# Tuning a minibinder against a GCN5-related N-acetyltransferase

The target is a GCN5-related N-acetyltransferase from Flavobacteriaceae. Its binding site spans a helical face, neighbouring strands and several loops.

Target sequence: MEIVPFNPLYASAFRDLNLKWIEEFFAVEPLDTYLLENCEASIIDKGGYIFFAKKENDIVGCCALLPAGPTTFELGKMAVDPNYRGHKIGQKLLSHVLDFSKKKSLRRLILYSNTKLNNALHIYKKFGFVEVPIEENLEYTRSNIKMQLTL

Starting minibinder, 89 residues: MYAPLRREDRPYADEFLRSFERRDSLSYPEAERALDRIMRKHGLMIQVTSVQILGYLFNRGFLDVEGGHVVITARGRAELRRVIARAAQ

Predicted starting complex, target first:
């Protein structure tokens, strides 16, 4: 199993993997559809990154980094094929992201999540992410927790 | 999940909503070009992102997606009228 960068051939896997967890825990929202149907323009072309876990010829996981400041990126769209749960795919993706971020001299990773996503939150805490105050704003999103890792 | 648009940055979302003054929809490429124009005009590449603007407008129910297009809703049209009225003062 190897971690590989974005390739247009993987765009459908990025969409499909993310739709599975979104549909499991939430409803698909318009922003999800826009980003997942338009990821090269809306993420890659904006200076973001998408990484994939590849096992032989199968894409079994993915995640994205979006610019959030000069030395800060936002981690999002972390998804793992349900058939590969228990194979530590999410942890391997996160480990790669941390190594990549250090090589890019990034100082901070942030993420927004929801407390009902217990497995994801457990992994973030294991890798050193800590909860920080979430911005005071109207709750128009499905996020209720913000986490941060200083690199 | 994504960083929410800050209250002080809502005028940039208002500006994007004005793209719908004479049309009901933008294709995804048109939406991206309009967002890029706003970012360049205001130097926002780091402080405010396209995702934050779109997220705010979608979450408020002002915009939706339909067949590869961003579409304005009735609620969005009402908000656009308020945006235009405020700018005319």
């Amino acid at each position: 199993m190897e971690i590989v960068p974005f390739n247009p051939l993987y765009a459908s896997a990025f969409r499909d993997l993310n739709l599975k967890w979104i549909e499991e825990f939430f409803a698909v929202e318009p922003l999800d559809t826009y980003l997942l149907e338009n990821c090269e323009a809306s993420i890659i072309d904006k200076g973001g990154y998408i990484f994939f876990a590849k096992k032989e010829n199968d894409i079994v996981g993915c995640c994205a980094l979006l610019p959030a400041g000069p030395t800060t990126f936002e981690l999002g769209k972390m998804a793992v094929d349900p058939n590969y749960r228990g194979h530590k795919i999410g942890q391997k993706l996160l480990s790669h992201v941390l190594d990549f971020s250090k090589k890019k001299s990034l100082r901070r990773l942030i993420l927004y999540s929801n407390t009902k996503l217990n497995n994801a939150l457990h992994i973030y805490k294991k890798f050193g992410f800590v909860e920080v105050p979430i911005e005071e704003n109207l709750e128009y999103t499905r996020s209720n927790i913000k986490m941060q890792l200083t690199l | 999940m994504y960083a929410p648009l800050r209250r002080e940055d809502r005028p940039y979302a208002d500006e994007f909503l004005r793209s719908f003054e004479r049309r009901d929809s933008l294709s995804y490429p048109e939406a991206e070009r309009a967002l890029d124009r706003i970012m360049r005009k205001h130097g926002l590449m780091i402080q405010v992102t396209s995702v934050q603007i779109l997220g705010y407008l979608f979450n408020r129910g002002f915009l939706d997606v339909e067949g590869g297009h961003v579409v304005i809703t009735a609620r969005g049209r009402a908000e656009l009228r308020r945006v235009i009225a405020r700018a005319a003062q």

All structures and outcomes here are computed, with each modelled interface evaluated in place of a measurement. Each mutant is built on and compared with the best design so far, called the reference. Mutations are always in the binder.

## The binder's N-terminal loop

What happens with leucine in place of Tyr2 and alanine in place of Arg6? Tyr2 rests against target Leu31 and Leu35 and hydrogen-bonds to Lys77, while Arg6 has no lasting contact.

Prediction: Modelled binding is about the same, and the reference stays. Leu2 settles against target Leu66 and Glu74, perhaps offsetting the lost tyrosine contacts.

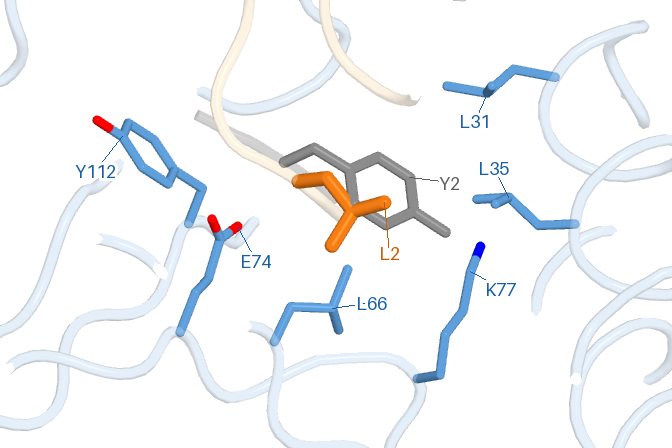
Leucine (orange) in place of Tyr2 (gray), with target residues in blue, including Leu31, Leu66 and Lys77. In every panel, a dashed line is a polar contact in that particular model; only those that persist from model to model count as bonds in the text.

What about phenylalanine in place of Tyr2, methionine in place of Ala3, glutamate in place of Val51 and threonine in place of Asp64? Ala3 meets target Glu74 and Tyr112, Val51 touches Leu35, and Asp64 grazes Pro30.

Prediction: This mutant is predicted to bind far worse and cannot be placed reliably. A charge beside the target's hydrophobic Leu35 is one plausible cause.

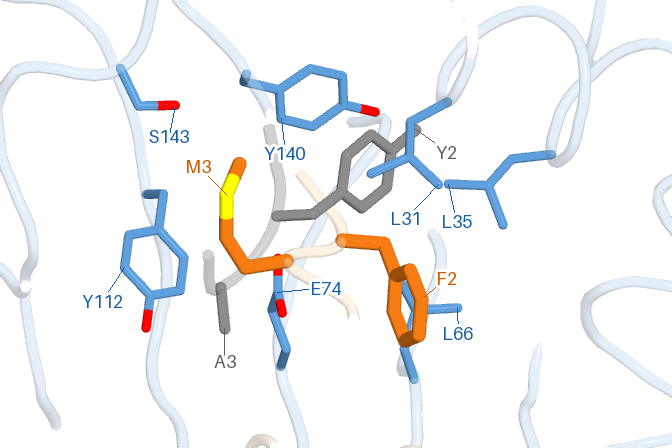
Phenylalanine in place of Tyr2 and methionine in place of Ala3, with target Leu35, Glu74 and Tyr112.

## The target's helical face

How does the binder fare with serine in place of Glu32 and methionine in place of Ile46? Glu32 hydrogen-bonds to target Tyr34 and Asn38, touches Ala41 and Ser42, and forms a salt bridge with Lys46. Ile46 lies against target Gly69 and Pro70.

Prediction: It is predicted to bind worse. Ser32 makes only a hydrogen bond to target Lys46, and Met46 retains only Gly69. Either loss could matter.

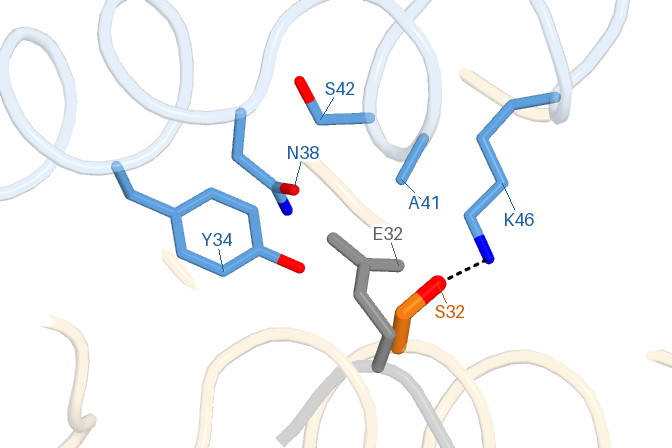
Serine in place of Glu32, with target Tyr34, Asn38 and Lys46.

And with aspartate in place of Glu32, plus valine in place of Met39, which makes no regular contact?

Prediction: Again, the mutant is predicted to bind worse. Asp32 keeps the salt bridge to target Lys46 but none of glutamate's other contacts. Shorter reach may be responsible, though Val39 could contribute.

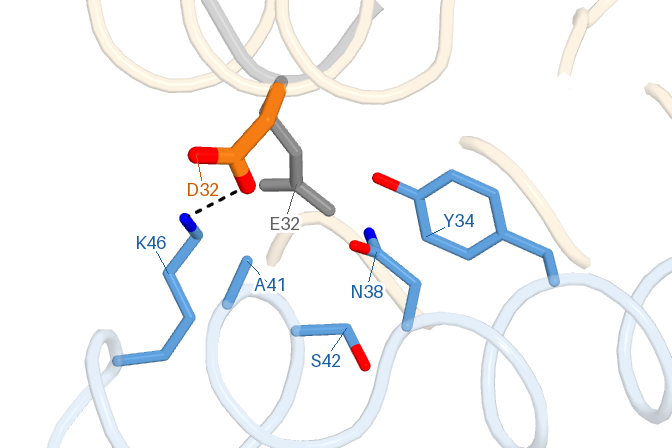
Aspartate in place of Glu32, with target Tyr34, Ser42 and Lys46.

What follows from glycine in place of Arg60 and phenylalanine in place of Val70? Arg60 has no consistent partner, and Val70 touches target Tyr34.

Prediction: Binding is predicted to be far worse. Phe70 still meets target Tyr34, but binder Glu32 loses Ala41 and its salt bridge to Lys46. The ring may crowd this patch, or glycine may loosen the binder's third helix.

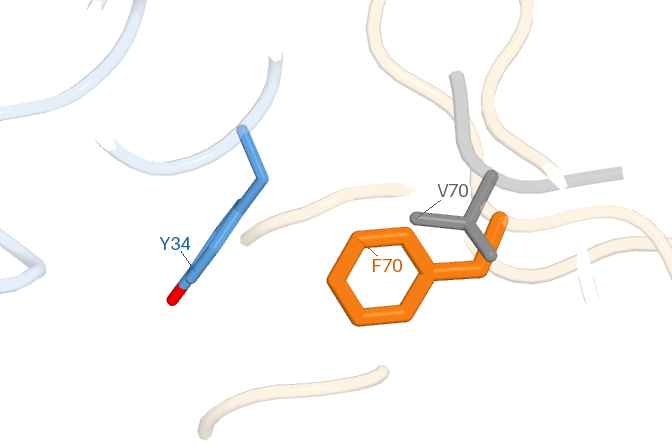
Phenylalanine in place of Val70, with target Tyr34.

What about valine in place of Phe58, which covers target Pro30 and Leu31, together with isoleucine in place of Arg60?

Prediction: The mutant is predicted to bind far worse, with no dependable docking arrangement. Valine offers less hydrophobic surface, and both new residues are beta-branched, which may unsettle their helix.

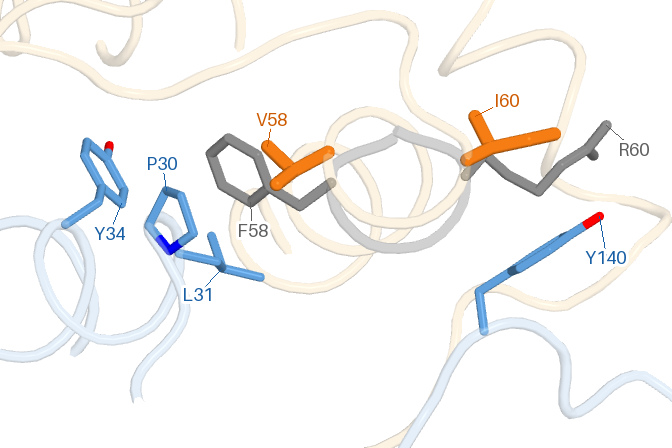
Valine in place of Phe58 and isoleucine in place of Arg60, with target Pro30, Leu31 and Tyr140.

## The N-terminal loop and the helical face together

What comes of arginine in place of Tyr2 and methionine in place of Ala31? Tyr2 contacts target Leu31, Leu35 and Lys77, while Ala31 only brushes Tyr34.

Prediction: Expected binding is essentially unchanged. Arg2 trades tyrosine's contacts for a backbone hydrogen bond to target Glu74, and binder Met1 loses some packing. Met31 now leans on target Tyr34, which may compensate.

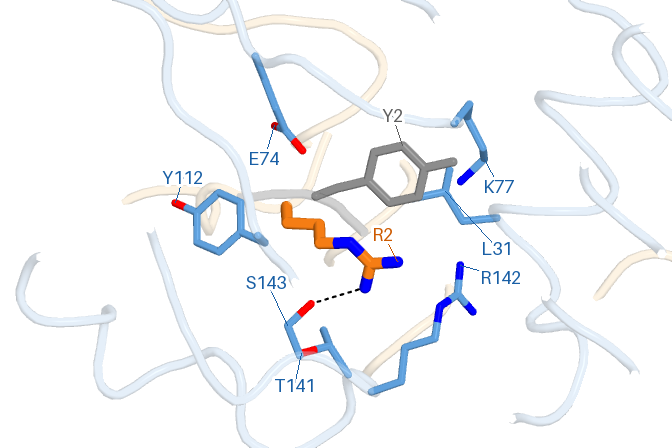
Arginine in place of Tyr2, with target Leu31, Glu74 and Lys77.

How about lysine in place of Ala3, isoleucine in place of Ala31, arginine in place of binder Leu35 and phenylalanine in place of Val70? Ala3 meets target Glu74 and Tyr112. Val70 rests on target Tyr34, which the other two skim.

Prediction: This combination is predicted to bind far worse. Lys3 preserves alanine's contacts, and Ile31 and Phe70 touch target Tyr34, but Arg35 brings positive charge beside target Lys46. Repulsion and crowding are plausible causes, as hydrogen bonds to target Glu37 and Asn38 disappear.

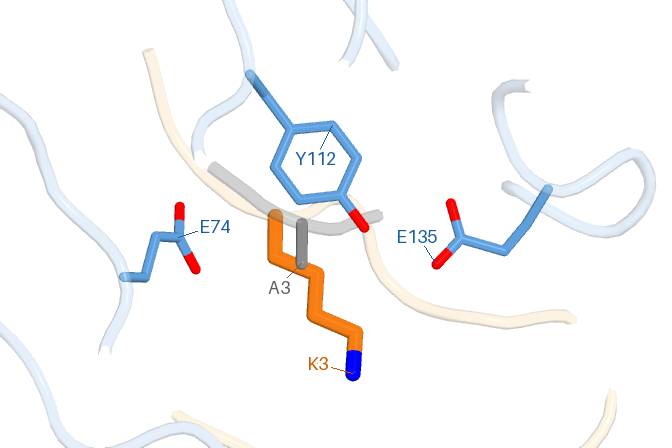
Lysine in place of Ala3, with target Glu74, Tyr112 and Glu135.

What happens with arginine in place of Ala3, leucine in place of Glu32, alanine in place of Val51 and arginine in place of Phe58? Their target partners include Tyr112, Lys46, Leu35 and Leu31, respectively.

Prediction: Far worse binding is predicted, and the binder's placement is uncertain. Removing a salt bridge while shrinking or charging hydrophobic side chains probably disrupts several patches at once.

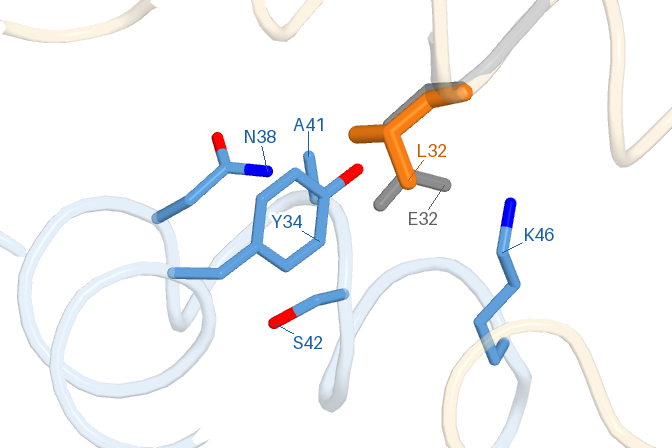
Leucine in place of Glu32, overlaid on the reference pose, with target Tyr34, Asn38 and Lys46.

What about leucine in place of Pro4 and tyrosine in place of Asp64? Pro4 sits against target Tyr112 and Glu135, and Asp64 grazes Pro30.

Prediction: The mutant is predicted to bind about as well, and is not kept. Leu4 retains only target Glu135, and Tyr64 still hardly reaches Pro30. The lost packing appears to matter little.

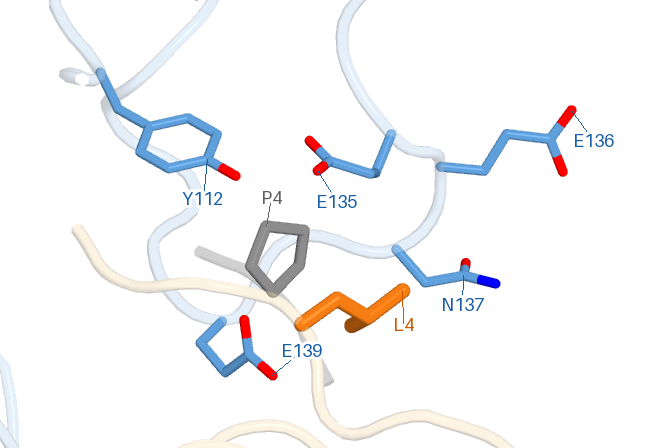
Leucine in place of Pro4, with target Tyr112 and Glu135.

## The binder's third helix and its surroundings

What results from alanine in place of Gln47 and leucine in place of Gly55? Both lie in the third helix, where Gln47 has no stable contact and Gly55 just brushes target Leu31.

Prediction: This mutant is predicted to bind better and becomes the reference. Ala47 nestles against target Lys46, Leu66 and Pro67, making a backbone hydrogen bond with Pro67. Leu55 spans target Leu31 and Tyr140, and binder Tyr2 gains hydrogen bonds, including one to target Asp32. Alanine may permit a closer approach while leucine fills a gap, but their effects are not separated.

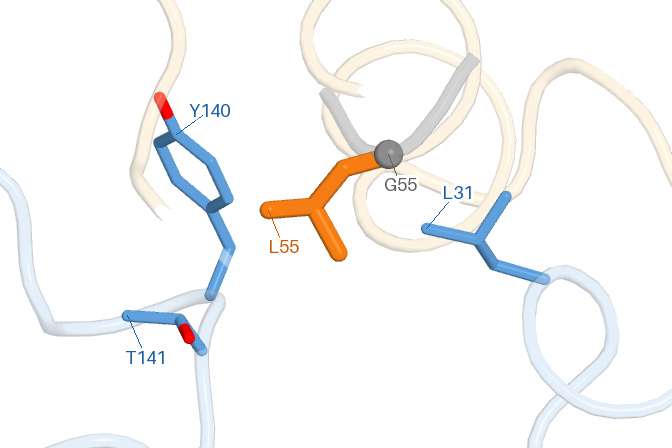
Leucine in place of Gly55, with target Leu31, Tyr140 and Thr141.

How about asparagine in place of Glu32, alanine in place of Ile46, serine in place of Val48 and aspartate in place of Gly67? Glu32 still engages target Tyr34 and Lys46. Ile46 now touches target Ala68 and Gly69, Val48 meets Leu66 through Ala68 and Glu74, and Gly67 has no regular partner.

Prediction: Computed binding stays level, so the reference stands. Asn32 hydrogen-bonds to target Tyr34 without the salt bridge, Ala46 and Ser48 touch Ala68, and Ser48 keeps the backbone bond to Pro67. The contacts do not clearly explain why the losses are tolerated here.

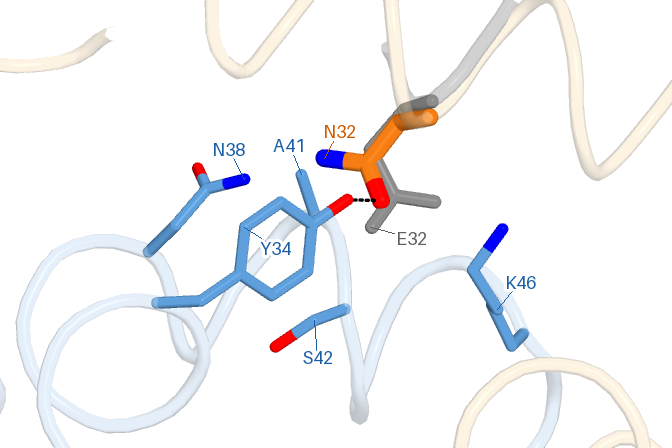
Asparagine in place of Glu32, with target Tyr34, Asn38 and Lys46.

What follows from leucine in place of Met1, alanine in place of both Arg23 and Ile46, and isoleucine in place of Val51? Met1 sits among target Trp21, Phe26 and Tyr112, and Arg23 has no lasting contact. Ile46 meets target Ala68 and Gly69, and Val51 touches Leu35.

Prediction: The design is predicted to bind better, and all four mutations pass into the reference. Leu1 occupies the same pocket, adding a backbone hydrogen bond with target Tyr112. Ile51 reaches target Leu31 and Leu66 as well as Leu35, and binder Arg60 gains a salt bridge to Glu139. Fuller hydrophobic packing probably helps, though no single mutation can be credited.

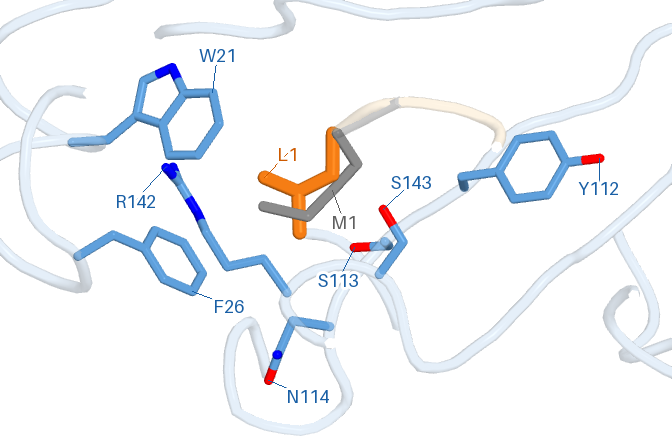
Leucine in place of Met1, with target Trp21, Phe26 and Tyr112.

## Aromatic contacts and the target's loops

What happens with phenylalanine in place of Tyr2, Arg10 and Tyr28, and tryptophan in place of Phe58? Tyr2 hydrogen-bonds to target Asp32 and Lys77, as Tyr28 does to Glu37. Arg10 skims target Glu139, and Phe58 covers Pro30 and Leu31.

Prediction: It is predicted to bind far worse. Phe2 retains only target Leu31, and binder Leu1 loses part of its hold. Phe28 and Trp58 pack more widely, so the missing tyrosine hydroxyls may outweigh that gain, or tryptophan may be too bulky.

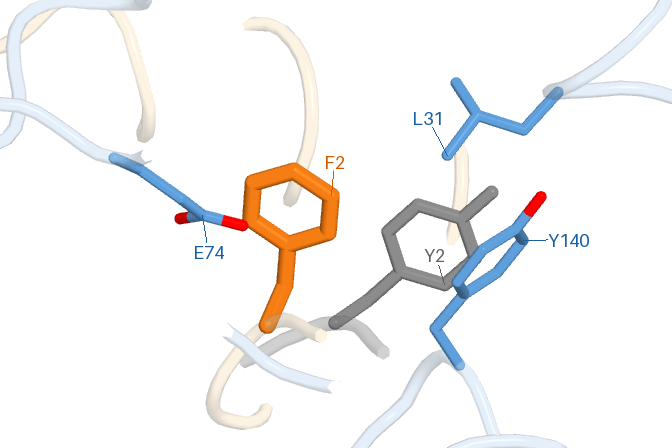
Phenylalanine in place of Tyr2, with the reference overlaid on the new pose beside target Leu31, Glu74 and Tyr140.

What about leucine in place of both Ala3 and Tyr28, isoleucine in place of Pro4 and glutamate in place of Asp64? Ala3 touches target Tyr112, Pro4 meets Asn137, and Asp64 grazes Pro30. Tyr28 engages target Tyr34, Glu37 and Asn38.

Prediction: Binding is predicted to be far worse. The binder shifts, with Leu3 and Ile4 lying along the target loop around Asn137, and Leu28 lacks the hydrogen bond to Glu37. Binder Leu1 loses target Trp21 and Phe26, suggesting that its bulkier neighbours draw it out of position.

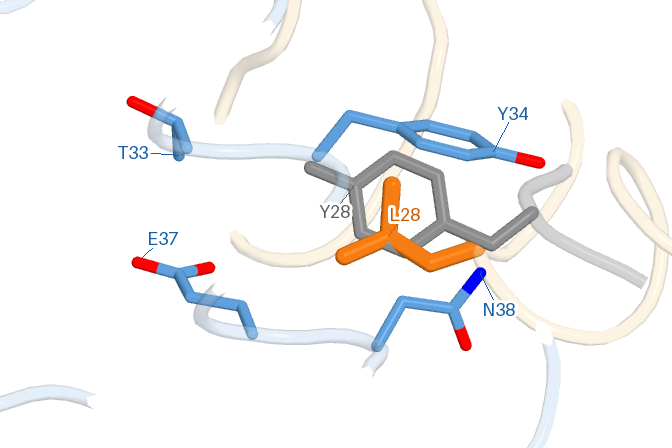
Leucine in place of Tyr28, with target Tyr34, Glu37 and Asn38.

What comes of arginine in place of Tyr2, lysine in place of Glu32, phenylalanine in place of Leu54 and tyrosine in place of Phe58? Tyr2 bonds to target Asp32 and Lys77, and Glu32 pairs with Lys46. Leu54 and Phe58 both press against target Leu31.

Prediction: This mutant is predicted to bind far worse, and no trustworthy pose emerges. Positive charges near target lysines and larger side chains on the hydrophobic patch could both be responsible.

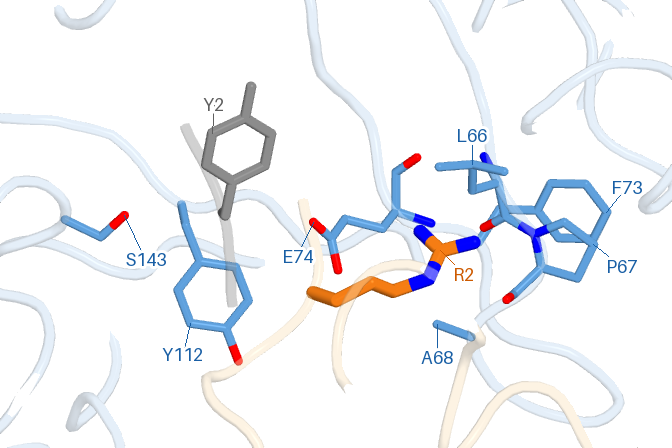
Arginine in place of Tyr2, overlaid on the reference pose, with target Leu66, Glu74 and Tyr112.

How does the binder fare with glycine in place of Pro4 and alanine in place of Leu55? Pro4 touches target Asn137, while Leu55 spans Leu31 and Tyr140.

Prediction: It is predicted to bind worse. Both new residues make only glancing contact, and binder Leu1 and Tyr2 lose their hydrogen bonds to target Tyr112 and Asp32. A reopened gap and a floppier loop are likely contributors.

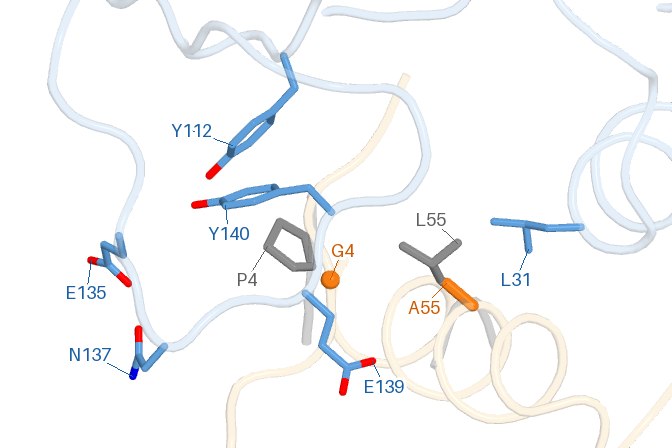
Glycine in place of Pro4 and alanine in place of Leu55, with target Leu31, Asn137 and Tyr140.

## The whole interface

The best design carries Leu1, Ala23, Ala46, Ala47, Ile51 and Leu55. It is predicted to bind far better than the starting minibinder, with a confidently modelled interface.

Final sequence: LYAPLRREDRPYADEFLRSFERADSLSYPEAERALDRIMRKHGLMAAVTSIQILLYLFNRGFLDVEGGHVVITARGRAELRRVIARAAQ

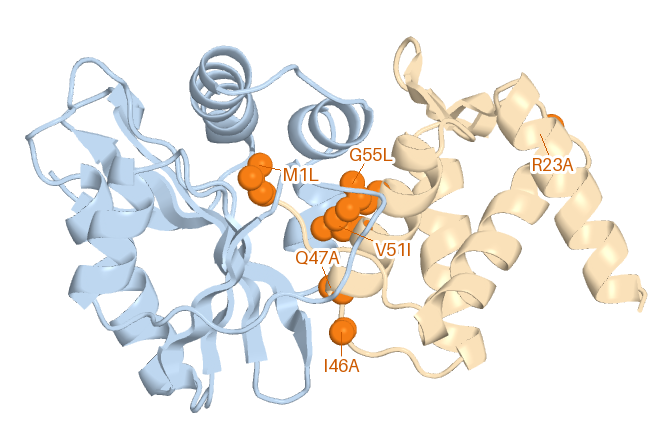
The final complex, with the target pale blue, the binder pale orange and side chains that differ from the start as orange spheres.

The predictions favor a hydrophobic third helix, with binder Ile51, Leu54, Leu55 and Phe58 gathered around target Leu31. At its beginning, a small Ala47 and neighbouring Val48 make backbone bonds to target Pro67.

In the N-terminal loop, they favor leucine at position 1 against target Trp21 and Phe26, with compact Ala3 and Pro4 nearby. Tyr2 is replaceable in the starting design but appears more valuable once it bonds to both target Asp32 and Lys77.

Along the second helix, the favored side chains can hydrogen-bond or pair charges: Tyr28 with target Glu37, and Glu32 and Asp36 with target Lys46, although asparagine at 32 is tolerated in one combination.

Because mutations come in groups, the cautions are inferences. The predictions argue against positive charge near target Lys46, charge at binder positions 51 and 58, smaller side chains at 55 and 58, and a bulky ring at 70.